# Shaping a minibinder against a bacterial S23 ribosomal protein

The target is a bacterial S23 ribosomal protein, or possibly one domain of it, and the binder is an 86-residue miniprotein. All structures and binding outcomes here come from computation, and none has been measured.

Target sequence: MSYKKLEIWTLARELSIKVHKMTMTELPAFELYEEGSQIRRSSKSTRSLIVEGYGRREYKQDFIRFLINALASNDESIDHLETLWETQSLKSRKSYDELLQLANHLGMKLNRFIEVVKVKHNQLKEPEQEYFTNIPAIQDQGSSIDQGSSIPDQVSNNKNRESKEYKSEI

Starting binder sequence: DEDDGNENELSLDDIRLLISLKRTMIRNKDLYPSRGEFFNLVMKGPIKDQKKILKKGKEMLAQGVSKKEIARQVLKMMREAYAALQ

Backbone model:
């Protein structure tokens, strides 16, 4: 529940929904099973990895490593989006620019949130997280921490199919 | 970063290098591990091994080695360390 207060989750949710809609309505039919399926999977993986990392947030290094993987999946979504643009499967400049801006924004927020967790997280042994509904500790401050990270490192290349291990987790 | 001497924690520089190398792997398809393999290497590899590997990566970076070659070597070392656990 409290992961829904994280800006990175809100952005990842928004991206996953908008990517899904774009692939269903703005691509040639064959892309539904090709690059469209890949970007749907990668954007949904970003979202789920944030949730999984949040569930392990009392363990600093686990939280950080899940967030690194969430950022990696977001970078893959950017690569898939650019591929769809470069192959002309996605023809709407408006959709391309909007999705790219959203994915880049999410990437910047993820980078900043990882740094905040690394710097300000104390390793807490909290058995249950009901305390976080209204009283966030440092490990839960992603939505209120400085979100103005200036490191836009979003570079992408074309990708192959997703791992079976991600399938079992999604 | 005050925990660079902590072999059980990735430093900020470790994290930044890992993220940068993953992006390099995405840009270079001949290096690109599957999402599942990358997840396993990151989540299931011992942090001490990851720190040693990334220290070597940082040394290569300081020597002017290209990010593509650093990514290749880091990926190889992570695969070897992970295989040794099995």
């Amino acid at each position: 529940m409290s992961y829904k207060k994280l800006e990175i989750w809100t952005l990842a949710r928004e991206l996953s929904i908008k990517v899904h809609k774009m692939t269903m309505t703005e691509l040639p039919a064959f892309e539904l099973y090709e690059e469209g399926s890949q970007i749907r999977r990668s954007s949904k993986s970003t979202r789920s990895l944030i949730v999984e990392g949040y569930g392990r947030r009392e363990y600093k290094q686990d939280f950080i490593r899940f967030l690194i993987n969430a950022l990696a999946s977001n970078d893959e979504s950017i690569d898939h989006l650019e591929t769809l643009w470069e192959t002309q499967s996605l023809k709407s400049r408006k959709s391309y620019d909007e999705l790219l801006q959203l994915a880049n924004h999410l990437g910047m927020k993820l980078n900043r949130f990882i740094e905040v967790v690394k710097v300000k997280h104390n390793q807490l042994k909290e058995p249950e997280q009901e305390y976080f509904t209204n009283i966030p500790a440092i490990q839960d401050q992603g939505s209120s921490i400085d979100q103005g990270s200036s490191i836009p490192d979003q570079v992408s290349n074309n990708k192959n199919r997703e791992s079976k291990e991600y399938k079992s987790e999604i | 970063d005050e925990d660079d001497g902590n072999e059980n924690e990735l430093s900020l520089d470790d994290i930044r290098l890992l993220i940068s190398l993953k992006r390099t792997m995405i840009r270079n398809k001949d290096l690109y591990p599957s999402r599942g393999e990358f997840f396993n290497l990151v989540m299931k590899g011992p942090i001490k091994d990851q720190k040693k590997i990334l220290k070597k990566g940082k040394e290569m970076l300081a020597q002017g080695v290209s990010k593509k070659e650093i990514a290749r070597q880091v990926l190889k070392m992570m695969r070897e360390a992970y295989a040794a656990l099995q």

The binder lies against a helical surface of the target. Its N-terminal loop reaches target K60, Q61 and K118. Its first helix runs from target E115 and K118, across I64, I68 and L71, to the acidic D75, E76 and D79. Its second helix covers target L49, R65, F66, N69 and A72. Each variant is made from the running best, initially this design, and compared with it.

## The charged edges

Binder E9 forms salt bridges with target K60 and K118 and rests against Q61, while binder F38 lies against target A72. How would you describe the impact of E9F with F38E on predicted binding?

Result: Most likely strongly negative. No reliable bound pose emerges, and the starting design stays. The pair removes an acid from between lysines and puts one against a nonpolar alanine, so either edit could be responsible.

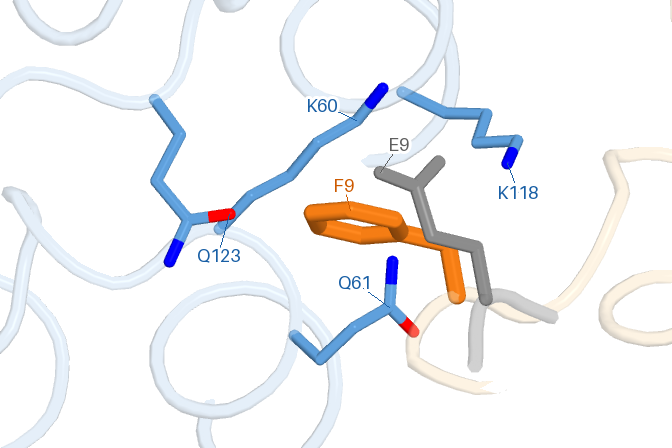
E9F, with the variant laid onto the earlier design's pose near target K60, Q61 and K118; in the close-ups, the old side chain is gray, the new one orange and target residues blue. The close-ups each come from a single predicted structure, whose polar contacts are dashed; the text follows the consensus of the predictions, so the two can differ.

Binder R16 pairs with target E115, and binder I26 sits against target D75 and D79. Is a variant with R16E and I26Q worth synthesizing, if the goal is a design predicted to bind more tightly?

Result: No, it is predicted to bind far worse, and it is dropped. Its placement is too uncertain to show contacts. E16 would plausibly repel E115, although a cost from I26Q cannot be excluded.

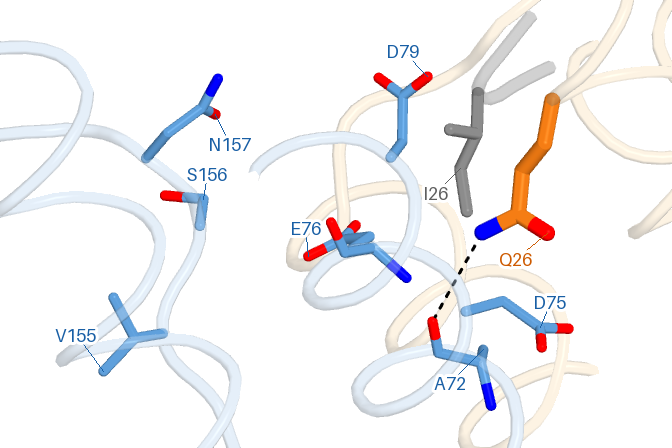
I26Q near target A72, D75, E76 and D79.

Binder G5 has no steady target contact, while binder Y32 touches and hydrogen bonds to target E76. Is a variant with G5E and Y32R expected to bind more tightly than the running best?

Result: Yes, it is predicted to bind more tightly, and both edits are carried forward. R32 forms a salt bridge with target D79, while E5 still has no steady partner. The pose shifts: binder D3, L10 and F38 settle against target K118, R65 and N69, respectively, while binder E9 packs less against target K60 and binder I15 leaves target I114. Arginine suits this acidic patch, but neither edit is tested alone.

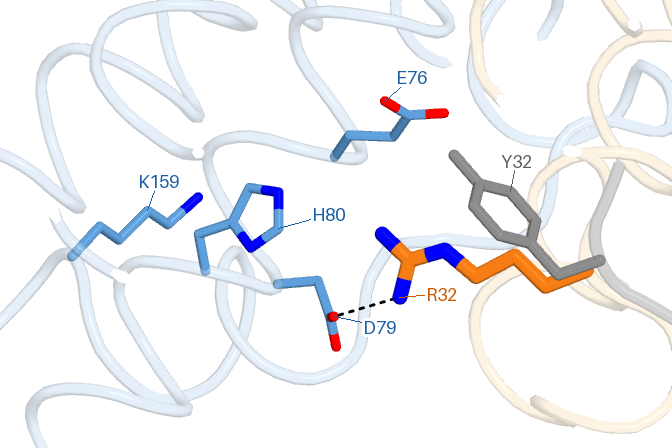
Y32R near target E76, D79 and H80.

## The hydrophobic middle

Binder I15 nestles against target I64, I68 and K118, and binder F39 against target L49, F66 and N69. How do I15Q and F39T together alter the interaction?

Result: The modelled interaction is greatly diminished, so neither edit is kept. There is no dependable pose to inspect. Both edits put polar groups against largely nonpolar surface, and this variant cannot separate their effects.

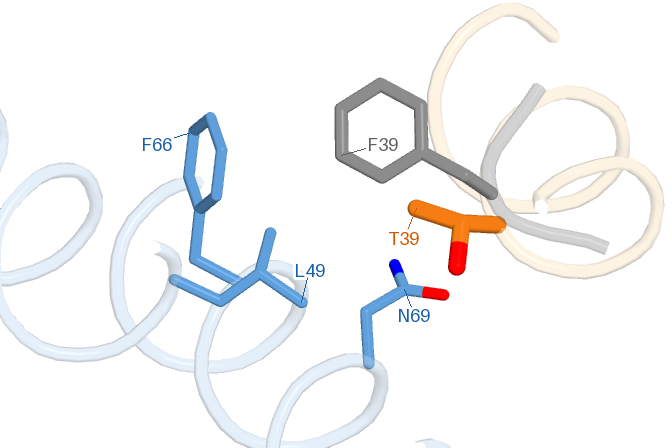
F39T, with the variant laid onto the earlier design's pose near target L49, F66 and N69.

Binder F39 thus still touches target L49, F66 and N69. Does F39N alone strengthen predicted binding?

Result: No, predicted binding stays about the same, and F39 remains. N39 gives up L49 and F66 but stays against N69, adding a hydrogen bond involving the backbone. Binder F38 leaves N69, and binder R35 moves away from the like-charged target R41. These gains and losses may cancel. The ring seems dispensable, which casts suspicion on I15Q in the previous variant, though threonine need not behave like asparagine.

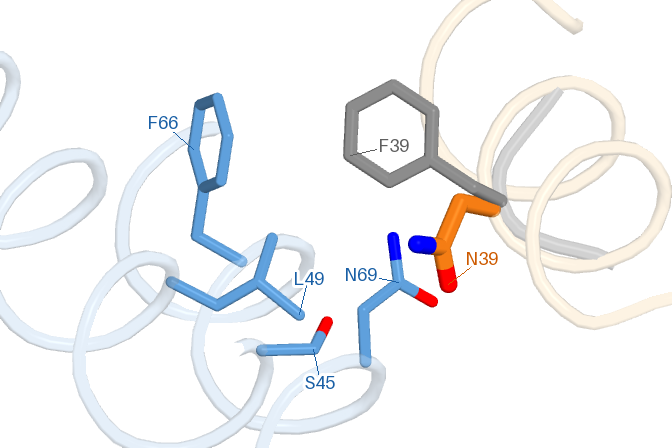
F39N near target S45, L49, F66 and N69.

Binder I15 occupies the space beside target I64, I68 and K118. What impact does I15F have on computed binding?

Result: A large negative one, most likely, and I15 stays. The variant finds no convincing pose. Phenylalanine is hydrophobic too, so the site probably demands a particular size and shape, which neither a bulky ring nor a polar glutamine would supply.

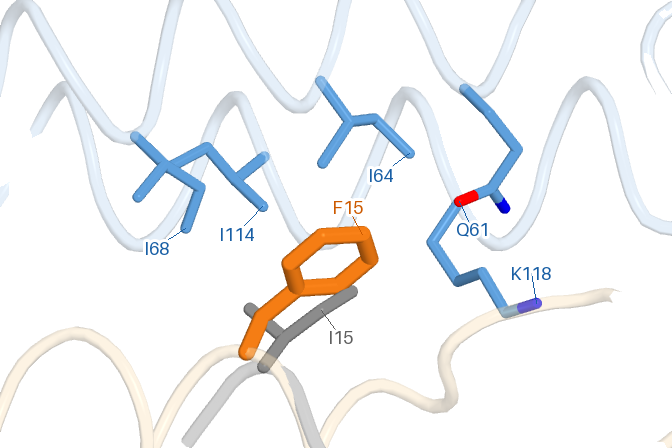
I15F near target I64, I68, I114 and K118.

## The helix ends and adjoining loops

Binder L12, early in the first helix, leans on target E115 and K118. Is L12Q worth making if the goal is higher predicted affinity?

Result: No, it is expected to bind much more weakly, and it is set aside. Q12 touches only K118, and the pose shifts. Binder I15 loses target K118, binder R16 loses its salt bridge to target E115, and binder R35 leaves target S42. Charged side chains have nonpolar stems, and leucine's fit against them may hold this end of the helix in place.

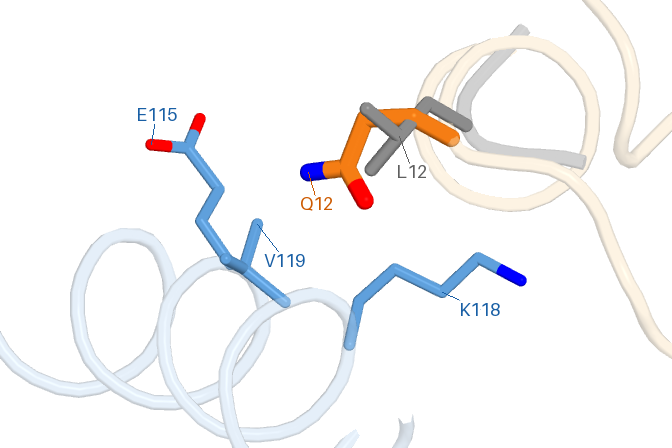
L12Q near target E115, K118 and V119.

Binder L10 makes backbone hydrogen bonds with target Q61 and K118 and touches R65. Binder M43 lies against target R65 and F66, with a backbone hydrogen bond to R65. Is a variant with L10V and M43F predicted to bind more tightly than the running best?

Result: No, binding is predicted to be far weaker, and both edits are discarded. No trustworthy pose is available to explain why. Branched valine might disturb the loop, or a rigid ring might not fit where flexible methionine does.

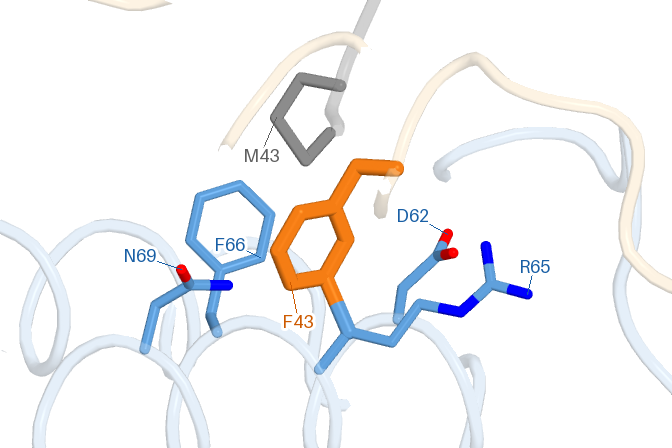
M43F near target D62, R65, F66 and N69.

Binder L12 contacts target E115 and K118, and binder R23 lies along target D75 in a salt bridge. How do L12F and R23H change the interaction?

Result: The computed interaction is sharply reduced, and the running best stands. F12 keeps leucine's partners and adds target V119, but H23 only grazes D75. In the shifted pose, binder I19 replaces I15 against target I68, binder S20 meets target I170, and the bridge from binder R16 to target E115 breaks. Shorter, mostly neutral histidine may be a poor substitute for arginine, or the ring at 12 may displace the helix.

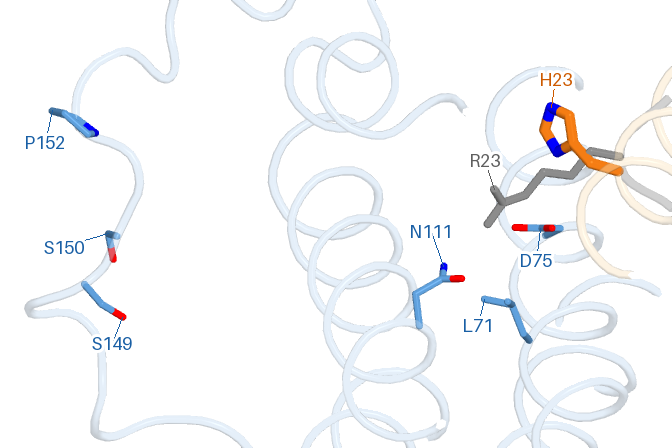
R23H near target L71, D75 and N111.

Binder G45, in the loop after the second helix, makes a backbone hydrogen bond with target R65. Is G45I expected to strengthen binding?

Result: Yes, it is predicted to, and it joins the running best. I45 loses the hydrogen bond and hardly reaches R65. Binder L10 also leaves R65, while binder R35 moves away from target R41. The contacts do not readily explain the gain; a stiffer loop or eased repulsion is only a possibility.

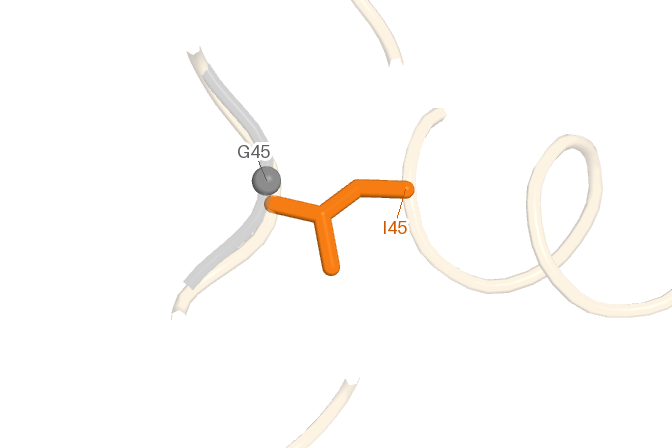
G45I, with no target residue close enough to be drawn.

## The N-terminal loop and the periphery

Binder L10 now holds target Q61 and K118 through backbone hydrogen bonds alone. How would you describe the impact of L10F on predicted binding?

Result: Negligible, most likely, so L10 is retained. F10 preserves those bonds and adds contact with target R65, which apparently contributes little.

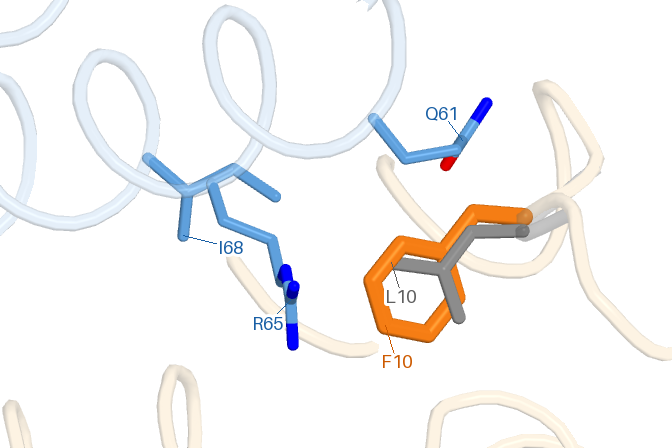
L10F near target Q61, R65 and I68.

Binder S11 just brushes target K118, and binder N28, in a loop, has no steady target contact. Is a variant with S11T and N28D worth synthesizing?

Result: No, it is predicted to bind worse, and it is not kept. Neither position changes its contacts. Elsewhere, binder I26 gains target A72 but loses D79, and binder V42 gains target N69. Binder I15 leaves target I68, and the salt bridge from binder K22 to target E76 disappears. The cost seems indirect and cannot be assigned to either edit.

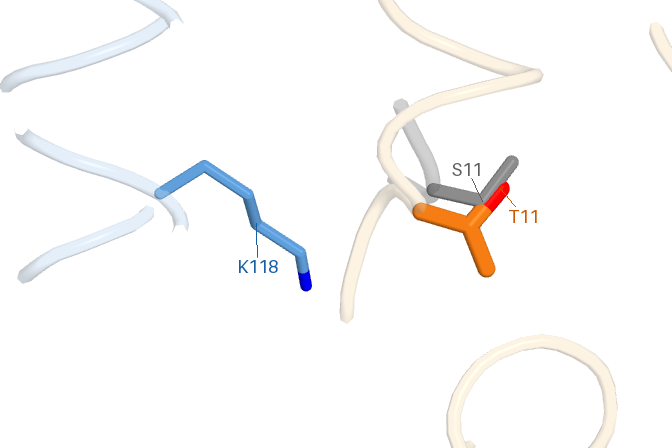
S11T near target K118.

Binder N6 has no lasting target contact, and binder L10 keeps its backbone bonds to target Q61 and K118. Is a variant pairing N6D with L10F expected to bind more tightly than the running best?

Result: No, predicted binding is essentially unchanged, and neither edit is adopted. F10 again reaches target R65, while D6 finds no partner. Since L10F alone is neutral, N6D appears to add little.

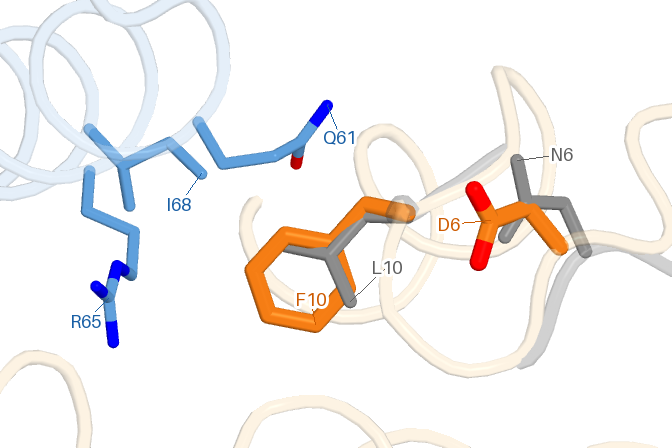
L10F in the variant that also carries N6D, near target Q61, R65 and I68.

Binder N8 makes only glancing contact with target Q61. How does N8K alter the interaction?

Result: It leaves the predicted interaction about as strong, and N8 stays. The pose shifts, but K8 also just skims Q61, probably too peripheral for its charge to matter.

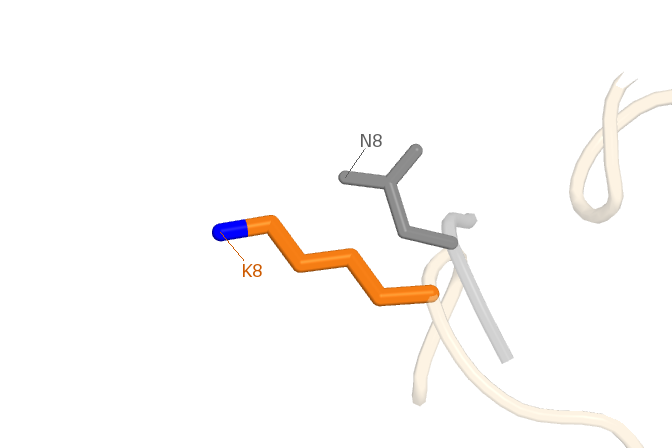
N8K, with no target residue close enough to be drawn.

Binder T24, in the first helix, makes no consistent target contact. Does T24V strengthen modelled binding?

Result: No, computed binding remains much the same, and the edit is not kept. Although the pose moves, V24 stays clear of the target, so swapping a hydroxyl for a methyl presumably matters little.

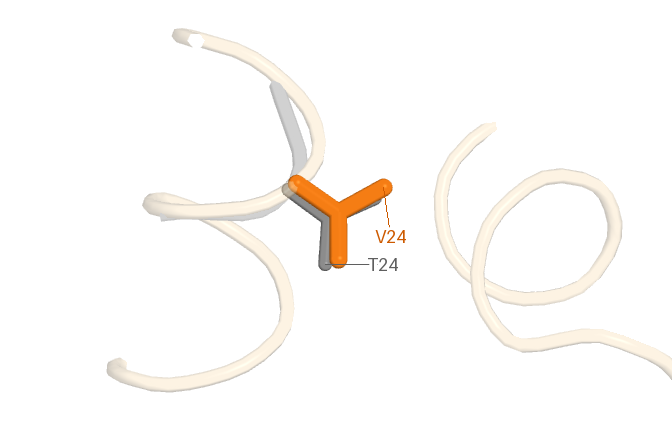
T24V, with no target residue close enough to be drawn.

## What the target wants

The overall best carries G5E, Y32R and G45I. It has a confidently modelled interface and is predicted to bind far better than the starting design.

Final binder sequence: DEDDENENELSLDDIRLLISLKRTMIRNKDLRPSRGEFFNLVMKIPIKDQKKILKKGKEMLAQGVSKKEIARQVLKMMREAYAALQ

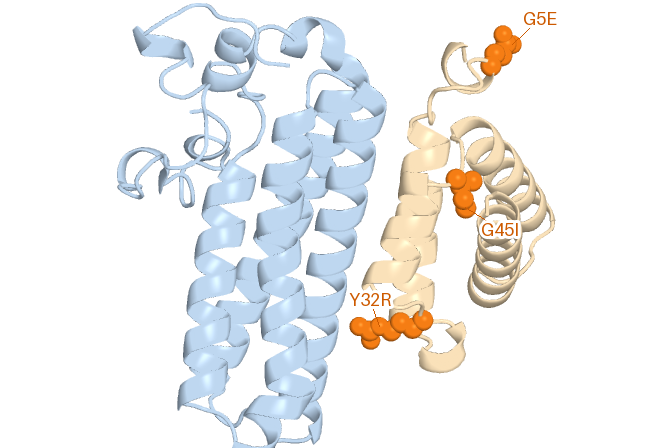
The final complex, with the target pale blue, the binder pale orange and side chains that differ from the start shown as orange spheres.

The predictions favor aliphatic side chains along the binder's first helix: L12 against target E115 and K118, and I15 against target I64 and I68. Glutamine at 12 and phenylalanine at 15 are each costly alone. Binder L18 and I19 extend this strip, and F38 and M43 contribute from the second helix, though none is tested singly.

Around that core, the predictions favor complementary charge, with evidence from paired edits and modelled contacts. Binder E9 faces target K60 and K118, binder R16 faces target E115, and binder K22, R23, R32 and R35 meet the acidic patch of target D75, E76 and D79. Isoleucine is preferred to glycine at binder position 45 for unclear reasons, while positions 6, 8, 10, 24 and 39 tolerate certain substitutions without gain. Avoid removing or reversing the paired charges, and avoid assuming that a larger side chain with more contacts will improve predicted binding.